Side-chain replacements in a nanobody against a transposase zinc-binding domain

A proline in a proline-rich loop was the landmark of this site, nestled among the starting nanobody's tyrosines and valines. The target was a transposase zinc-binding domain-containing protein from Actinobacteria bacterium 13_2_20CM_2_71_6. All structures and binding outcomes described here were computational predictions, and none was measured.

Target sequence: MTGGFSGDTAAVNPIAEIFDFAGQVTGQPPTRVEIQLAVRAVCVHAAESWQHGMFCANCHVRFPCRLHRWGCRVLAAAGWSEETVAAVCADFRRTGCPPWELPPTESGTA

Starting nanobody: QVQLVESGGGLVQPGRSLRLSCAASGYTVSNYANAWYRQAPGKQRELVASIFRSGNTNYADSVKGRFTISRDNGKNTVYLQMNSLKPEDTAVYYCNVNLGGYWGQGTQVTVSS

Predicted structure:
């Protein structure tokens, strides 16, 4: 019932637990800045595969690191699914385009 | 100044379709992530659909297969095509830039028989 061959105990993933818990919490939504920082955190502190496990690409500790977990908690509170977090991270890895950058960073665009 | 103006909401019967538009100014829609959120009465605001700078999209489970986000770079507009509408889709829909940045005023969608 481990290793994903059975569905009964598939919830040993600490990221999945974050999204399960956040779905039960009601409260004030994260601020715009918190969401921006959370998106950066999950994308920069992404999983990196090694022969003996998954490690944080930025911290080099076992994935998920504290900042990745924090980012997931913020995004879950903002209404994101685990799949959305994974999608945005994969998009950043593929393209190098930071999804956390804000328009308008130029003071004269308004 | 970033401005987002939603339009296209209304009252429709279950099973019908609507297309929401978000006319953006003050930035180029293709240079940033854009999203649609919705908020039903008494509920928290929910991310419904996102389109990334790359053109990749993502959706909430509750709308997958029914809703499609797109953009028209020539009109600097983001769209949400909503098919097979259900009463539980009733909400104010908000256009958003950068997945949490600036918000529009919202457009009401009501799905009722």
């Amino acid at each position: 019932m481990t290793g994903g061959f059975s569905g009964d105990t598939a919830a040993v993933n600490p990221i999945a637990e974050i999204f399960d818990f956040a779905g039960q919490v009601t409260g004030q939504p994260p601020t715009r800045v918190e969401i921006q920082l959370a998106v950066r955190a999950v994308c920069v502190h992404a999983a990196e595969s090694w022969q003996h496990g998954m490690f944080c690409a930025n911290c080099h500790v076992r994935f998920p690191c504290r900042l990745h977990r924090w980012g997931c908690r913020v995004l879950a509170a903002a209404g994101w699914s685990e799949e959305t977090v994974a999608a945005v991270c994969a998009d950043f890895r593929r393209t190098g385009c930071p999804p956390w950058e804000l328009p308008p960073t130029e003071s004269g665009t308004a | 100044q970033v401005q987002l103006v939603e339009s296209g909401g209304g009252l429709v019967q279950p099973g019908r379709s609507l297309r929401l538009s978000c006319a953006a100014s003050g930035y180029t829609v293709s240079n940033y992530a854009n999203a649609w959120y919705r908020q039903a009465p008494g509920k928290q605001r929910e991310l419904v659909a996102s389109i990334f700078r790359s053109g990749n999209t993502n959706y909430a489970d509750s709308v997958k297969g029914r809703f499609t986000i797109s953009r028209d770079n020539g009109k600097n507009t983001v769209y949400l095509q909503m098919n097979s509408l259900k009463p539980e889709d009733t909400a104010v829909y908000y256009c958003n830039v950068n997945l949490g940045g600036y918000w529009g005023q919202g457009t009401q969608v009501t799905v009722s028989s």

Numbering runs sequentially along each chain and follows no antibody scheme. Initially, the binder's Val2, Tyr27, Tyr32 and Val97 surrounded that target proline, Pro103. CDR2 lay along the target helix bearing Thr84, Ala87 and Asp91, while CDR3 reached the target's Trp80, Glu101 and Leu102. Each variant carried one binder replacement, made in the best design so far and compared with it.

1. Ser54→Thr in CDR2 decreased predicted affinity. The serine had hydrogen-bonded to the target's Asp91. Threonine also offers a hydroxyl, but the variant could not be placed confidently, so the effect of its extra methyl was unclear.

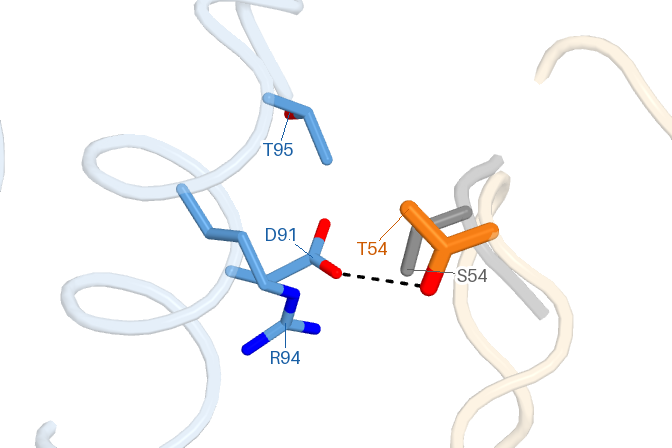
Ser54→Thr near Asp91, Arg94 and Thr95, with the old side chain gray, the new one orange and target residues blue. The close-ups each come from a single predicted structure, whose polar contacts are dashed; some don't hold up in repeat predictions, and the text doesn't count them.

2. With Tyr27→Gly in CDR1, predicted affinity fell. The tyrosine had rested against the target's Pro103, a common pairing of aromatic and proline rings. No reliable binding geometry emerged, though losing that ring was a plausible cause.

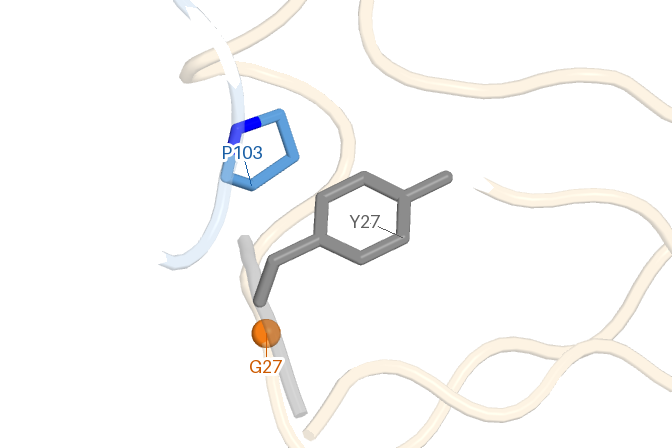
Tyr27→Gly beside target Pro103, with the variant superimposed on the earlier design's pose.

3. Tyr32→Trp, also in CDR1, lowered predicted affinity. Tyr32 had lain against the target's Leu102 and Pro103. The larger indole may have fitted this spot poorly, but the variant's placement was too uncertain to tell.

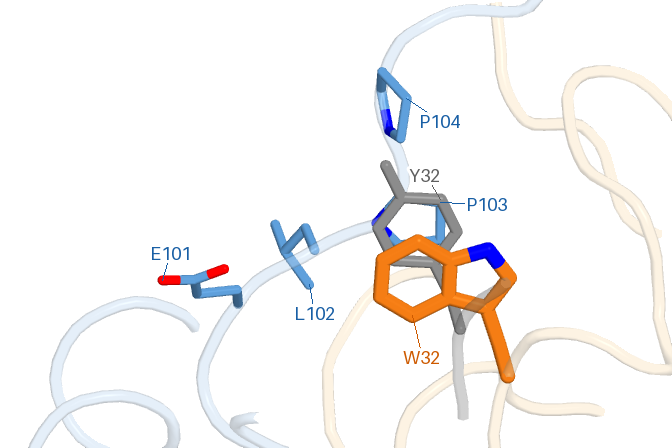
Tyr32→Trp beside target residues Glu101 to Pro104.

4. Arg53→Ile in CDR2 increased predicted affinity and was carried forward. Both side chains leaned on the target's Cys97, so the contacts alone did not explain the gain. A compact hydrocarbon probably suited the cysteine better than a long, charged arginine that had no salt bridge there.

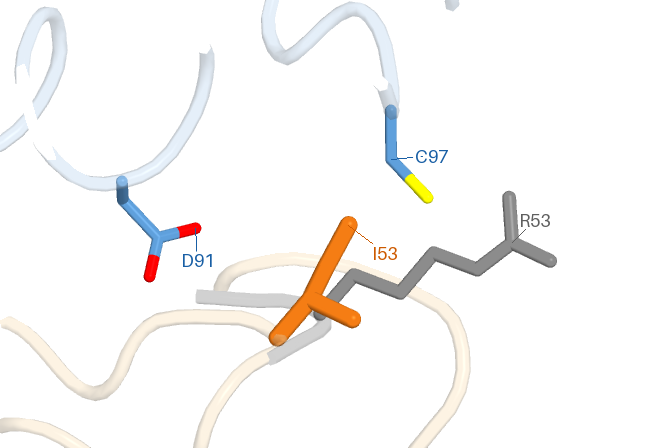
Arg53→Ile with target Asp91 and Cys97.

5. Ser54→Thr, now alongside Ile53, decreased predicted affinity. In this background the serine hydrogen-bonded to both Asp91 and Arg94 of the target. Threonine held Asp91 through side chain and backbone but let go of Arg94, suggesting that the unbranched serine positioned its hydroxyl more easily.

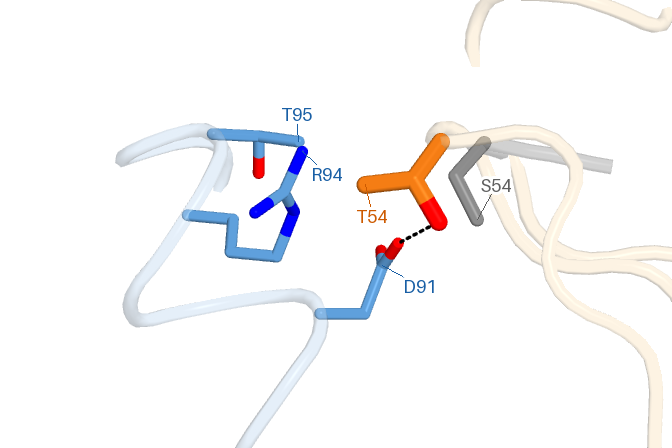
Ser54→Thr in the Ile53 background, near target Asp91, Arg94 and Thr95.

6. Predicted affinity rose with Asn58→Thr in CDR2, and the replacement was kept. Threonine preserved the hydrogen bond to the target's Thr84 and traded contact with Ala87 for packing against Glu83 and Thr84. The backbones of binder Ile53 and Ser54 gained hydrogen bonds to target Asp91, and the binder's Asp61 no longer sat near the like-charged Glu83. The benefit may have come from this wider reseating along the helix.

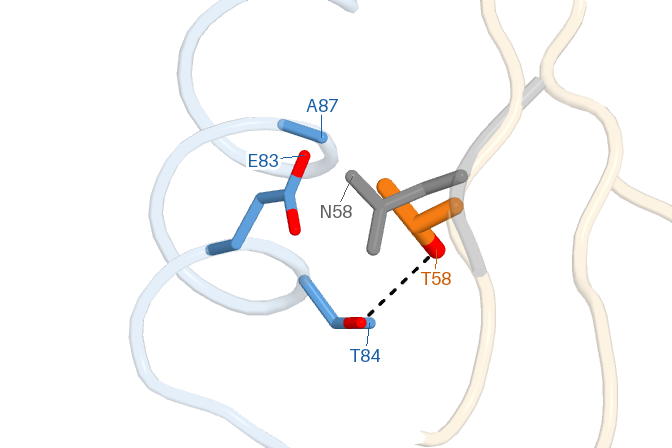
Asn58→Thr against target Glu83, Thr84 and Ala87.

7. Tyr102→His in CDR3 reduced predicted affinity. The tyrosine had covered the target's Pro103 and hydrogen-bonded to its backbone. The shorter histidine did neither and only grazed target Leu102, so it apparently offered nothing in exchange.

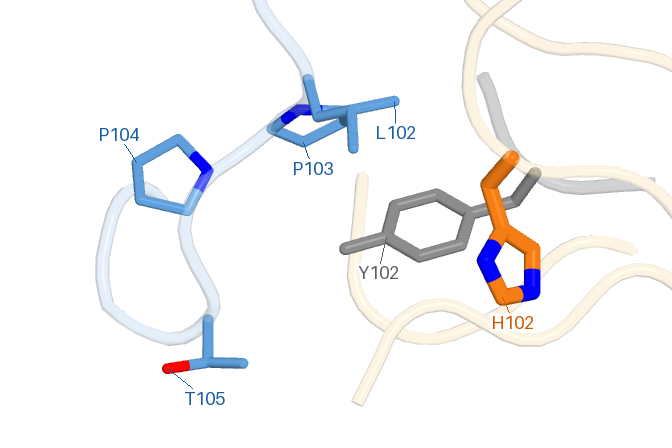
Tyr102→His beside target residues Leu102 to Thr105.

8. Gly101→Ser in CDR3 brought a large decrease in predicted affinity. The glycine had made only glancing contact with the target's Arg32 and Leu102. Serine hydrogen-bonded to Arg32 through side chain and backbone, and binder Leu99 reached target Val39, but binder Asn98 lost its bond to the backbone of target Pro99. These contacts hardly explained so large a drop; perhaps the loop needed a conformation that glycine adopts most easily.

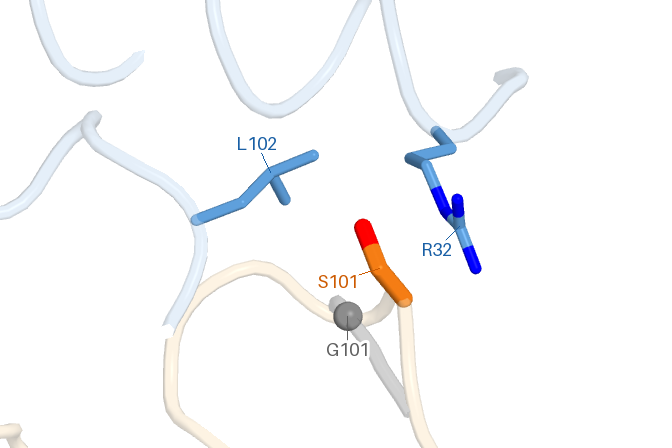
Gly101→Ser near target Arg32 and Leu102, with the old binder superimposed on the new pose.

9. Ile53→Leu decreased predicted affinity. Leucine still touched the target's Thr95 and Cys97, but the backbone hydrogen bond from position 53 to target Asp91 disappeared. Since the two residues are isomers, shape probably mattered here as well as hydrophobicity.

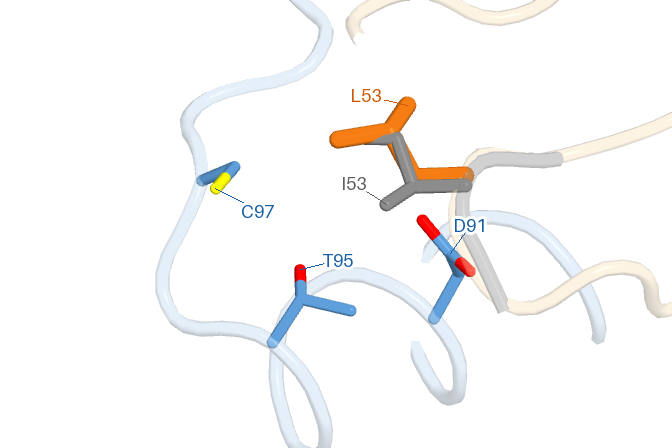
Ile53→Leu with target Asp91, Thr95 and Cys97.

10. Predicted affinity dropped with Ile53→Arg, a return to the starting residue. Arginine retained the target's Cys97 but lost Thr95 and the backbone bond to Asp91, while binder Thr58 slipped off target Glu83. Together with the leucine result, this suggested a preference for isoleucine's compact, β-branched shape.

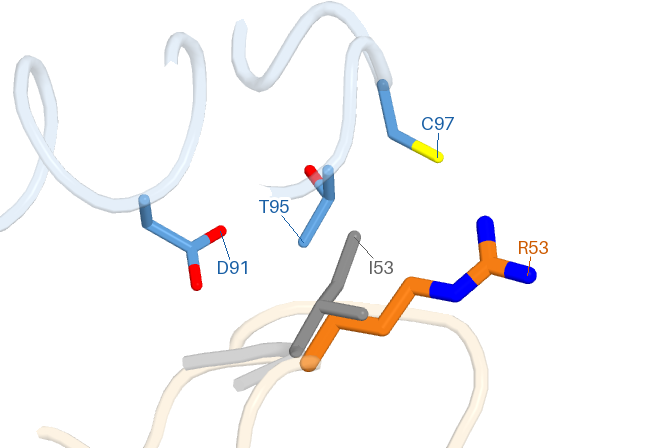
Ile53→Arg with target Asp91, Thr95 and Cys97.

11. Tyr32→Ile decreased predicted affinity. Isoleucine touched the target's Leu102 as well as Pro103, and binder Leu99 picked up target Val39. However, the binder's Tyr27 and Val97 both came away from Pro103, and its Asn98 lost the bond to target Pro99. With tryptophan also disfavored, tyrosine seemed the right size to support the cluster around Pro103.

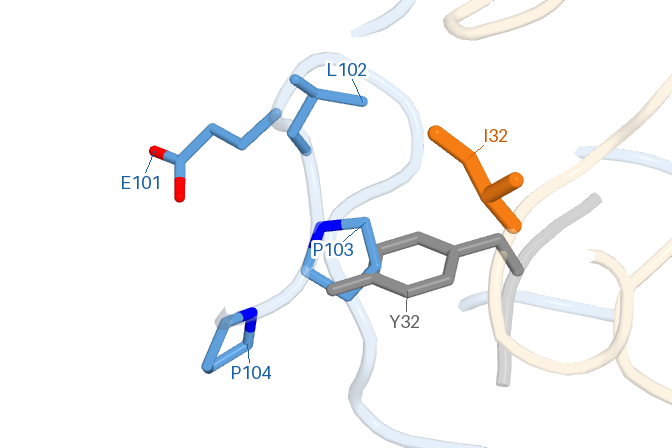
Tyr32→Ile beside target residues Glu101 to Pro104.

12. Gly100→Tyr in CDR3 produced a large increase in predicted affinity and was carried forward. Glycine had merely brushed the target's Arg32. The tyrosine settled among target Arg32, Ile35, Gln36, Val39, Trp80, Trp100 and Leu102, and hydrogen-bonded to the backbone of target Pro99 and Trp100. Binder Asn98 also gained contact with target Leu102. Filling this largely hydrophobic pocket while satisfying its backbone groups apparently far outweighed the loss of binder Thr58's hydrogen bond and packing with target Thr84.

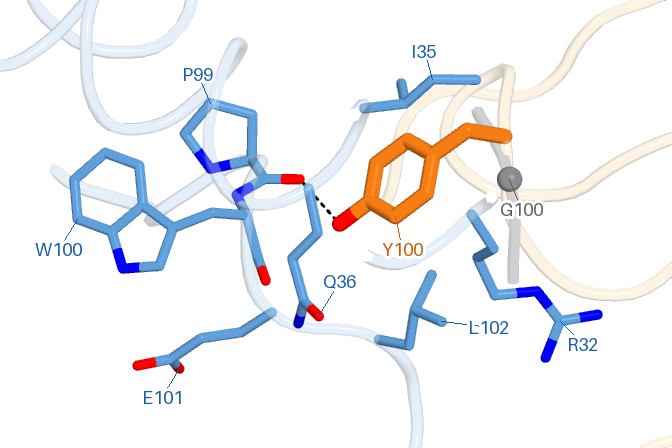
Gly100→Tyr among target Arg32, Ile35, Gln36 and Pro99 to Leu102.

13. Asn98→Gly in CDR3 left predicted affinity essentially unchanged, so asparagine stayed. Its hydrogen bonds to the backbone of target Pro99 and Glu101 vanished, as did most of its contact with Leu102. Binder Tyr100 also lost its bond to Pro99, and at target Thr84, binder Thr58 regained a hydrogen bond while Leu47 withdrew. The contacts did not explain why these losses cost so little.

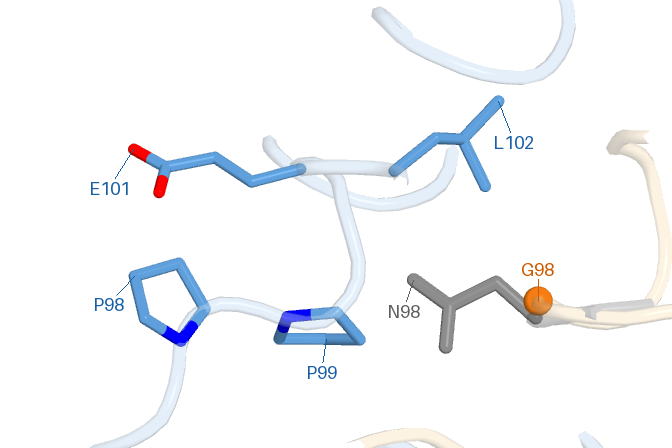
Asn98→Gly near target Pro98, Pro99, Glu101 and Leu102.

14. Tyr102→Arg made no appreciable difference to predicted affinity and was not kept. The tyrosine's contacts with target Leu102 and Pro103 gave way to packing and a backbone hydrogen bond with Glu106, and binder Tyr100 gained a backbone bond to target Arg32. Unlike histidine in the earlier background, arginine found another partner, which may have evened the exchange.

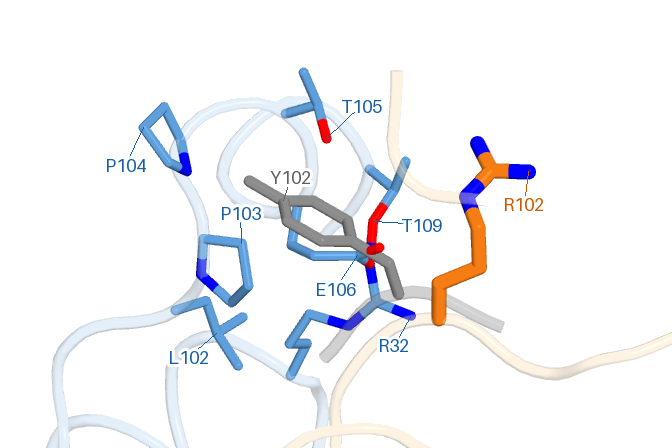
Tyr102→Arg near target Arg32, Leu102 to Glu106, and Thr109.

15. Predicted affinity decreased sharply with Tyr27→Pro. Proline still touched the target's Pro103, but binder Val97 no longer did, and both Tyr37 and Tyr100 of the binder lost contact with target Trp80. As with glycine, the aromatic ring was gone, and proline's constrained backbone may also have shifted how the whole binder sat.

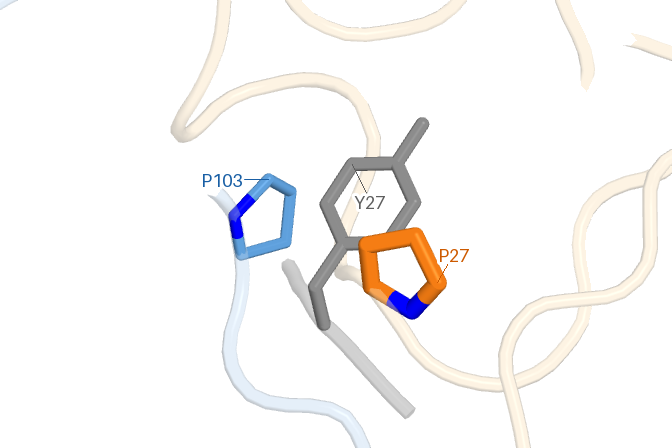
Tyr27→Pro beside target Pro103.

16. Leu99→Lys in CDR3 lowered predicted affinity. Leucine had rested on the target's Trp80, and lysine extended that contact to Thr84 and Val88. Yet binder Tyr37 lost its hydrogen bond to Trp80, while binder Leu47 and Thr58 left target Thr84 and Glu83, respectively. An unpaired charge was probably costly on this mostly nonpolar patch.

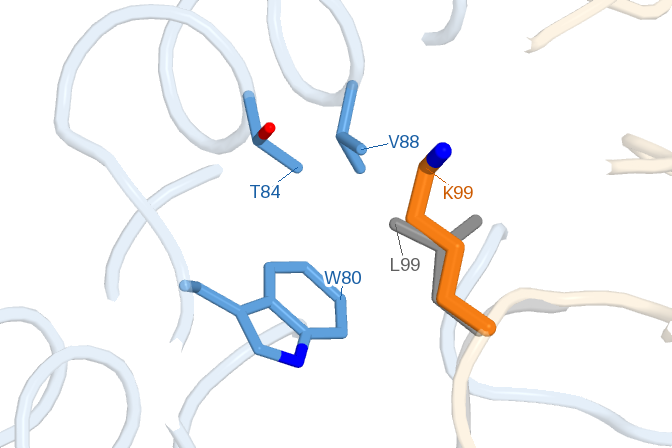
Leu99→Lys with target Trp80, Thr84 and Val88.

17. After Tyr102→Glu, predicted affinity was about the same, and tyrosine was retained. Glutamate abandoned the target's Leu102 and Pro103 for a salt bridge with Arg32. Binder Tyr100 gained a backbone bond to Arg32, while Tyr37 lost its bond to target Trp80. Either charge thus seemed tolerable at position 102 when it found a partner.

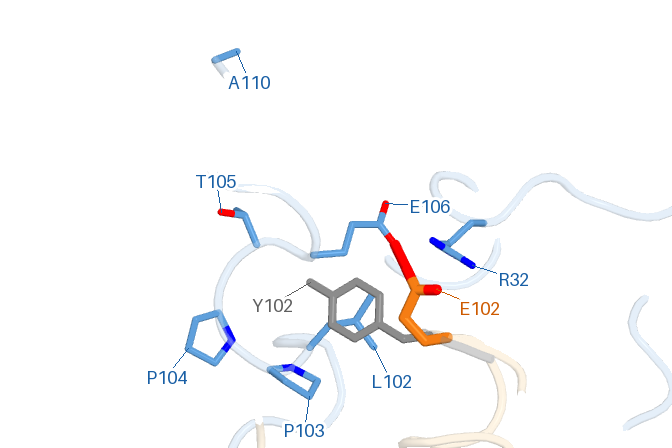
Tyr102→Glu near target Arg32, Leu102 to Glu106, and Ala110.

The best design overall combined Arg53→Ile, Asn58→Thr and Gly100→Tyr. Its predicted affinity was far higher than the starting nanobody's, and its interface was modelled with confidence.

Final nanobody: QVQLVESGGGLVQPGRSLRLSCAASGYTVSNYANAWYRQAPGKQRELVASIFISGNTTYADSVKGRFTISRDNGKNTVYLQMNSLKPEDTAVYYCNVNLYGYWGQGTQVTVSS

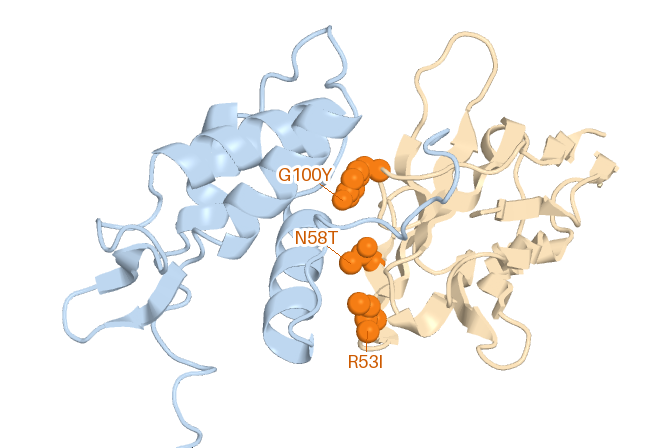
The final complex, with the target pale blue, the binder pale orange and side chains that differ from the start as orange spheres.

Above all, the predictions favored a tyrosine at binder position 100, filling the pocket between the target's Arg32–Val39 helix, Trp80 and the Pro99–Leu102 loop, with glycine beside it at 101. Around target Pro103, they favored tyrosines at binder positions 27 and 32, and on Trp80, a nonpolar leucine at 99. Along the helix bearing target Asp91, the preferred binder residues were small or compact: isoleucine at 53 against Thr95 and Cys97, serine at 54 bonding to Asp91, and threonine at 58 by Glu83. Binder Phe52 on that helix and Lys64, salt-bridged to Glu83, also formed part of the final interface but were never varied.

Binder position 98 tolerated glycine, and 102 tolerated long charged residues, although histidine had been disfavored there. The predictions argued against serine at 101, proline or glycine at 27, tryptophan or isoleucine at 32, lysine at 99, and even such conservative choices as leucine at 53 or threonine at 54. New local contacts were a poor guide to predicted affinity when they came at the expense of neighboring ones.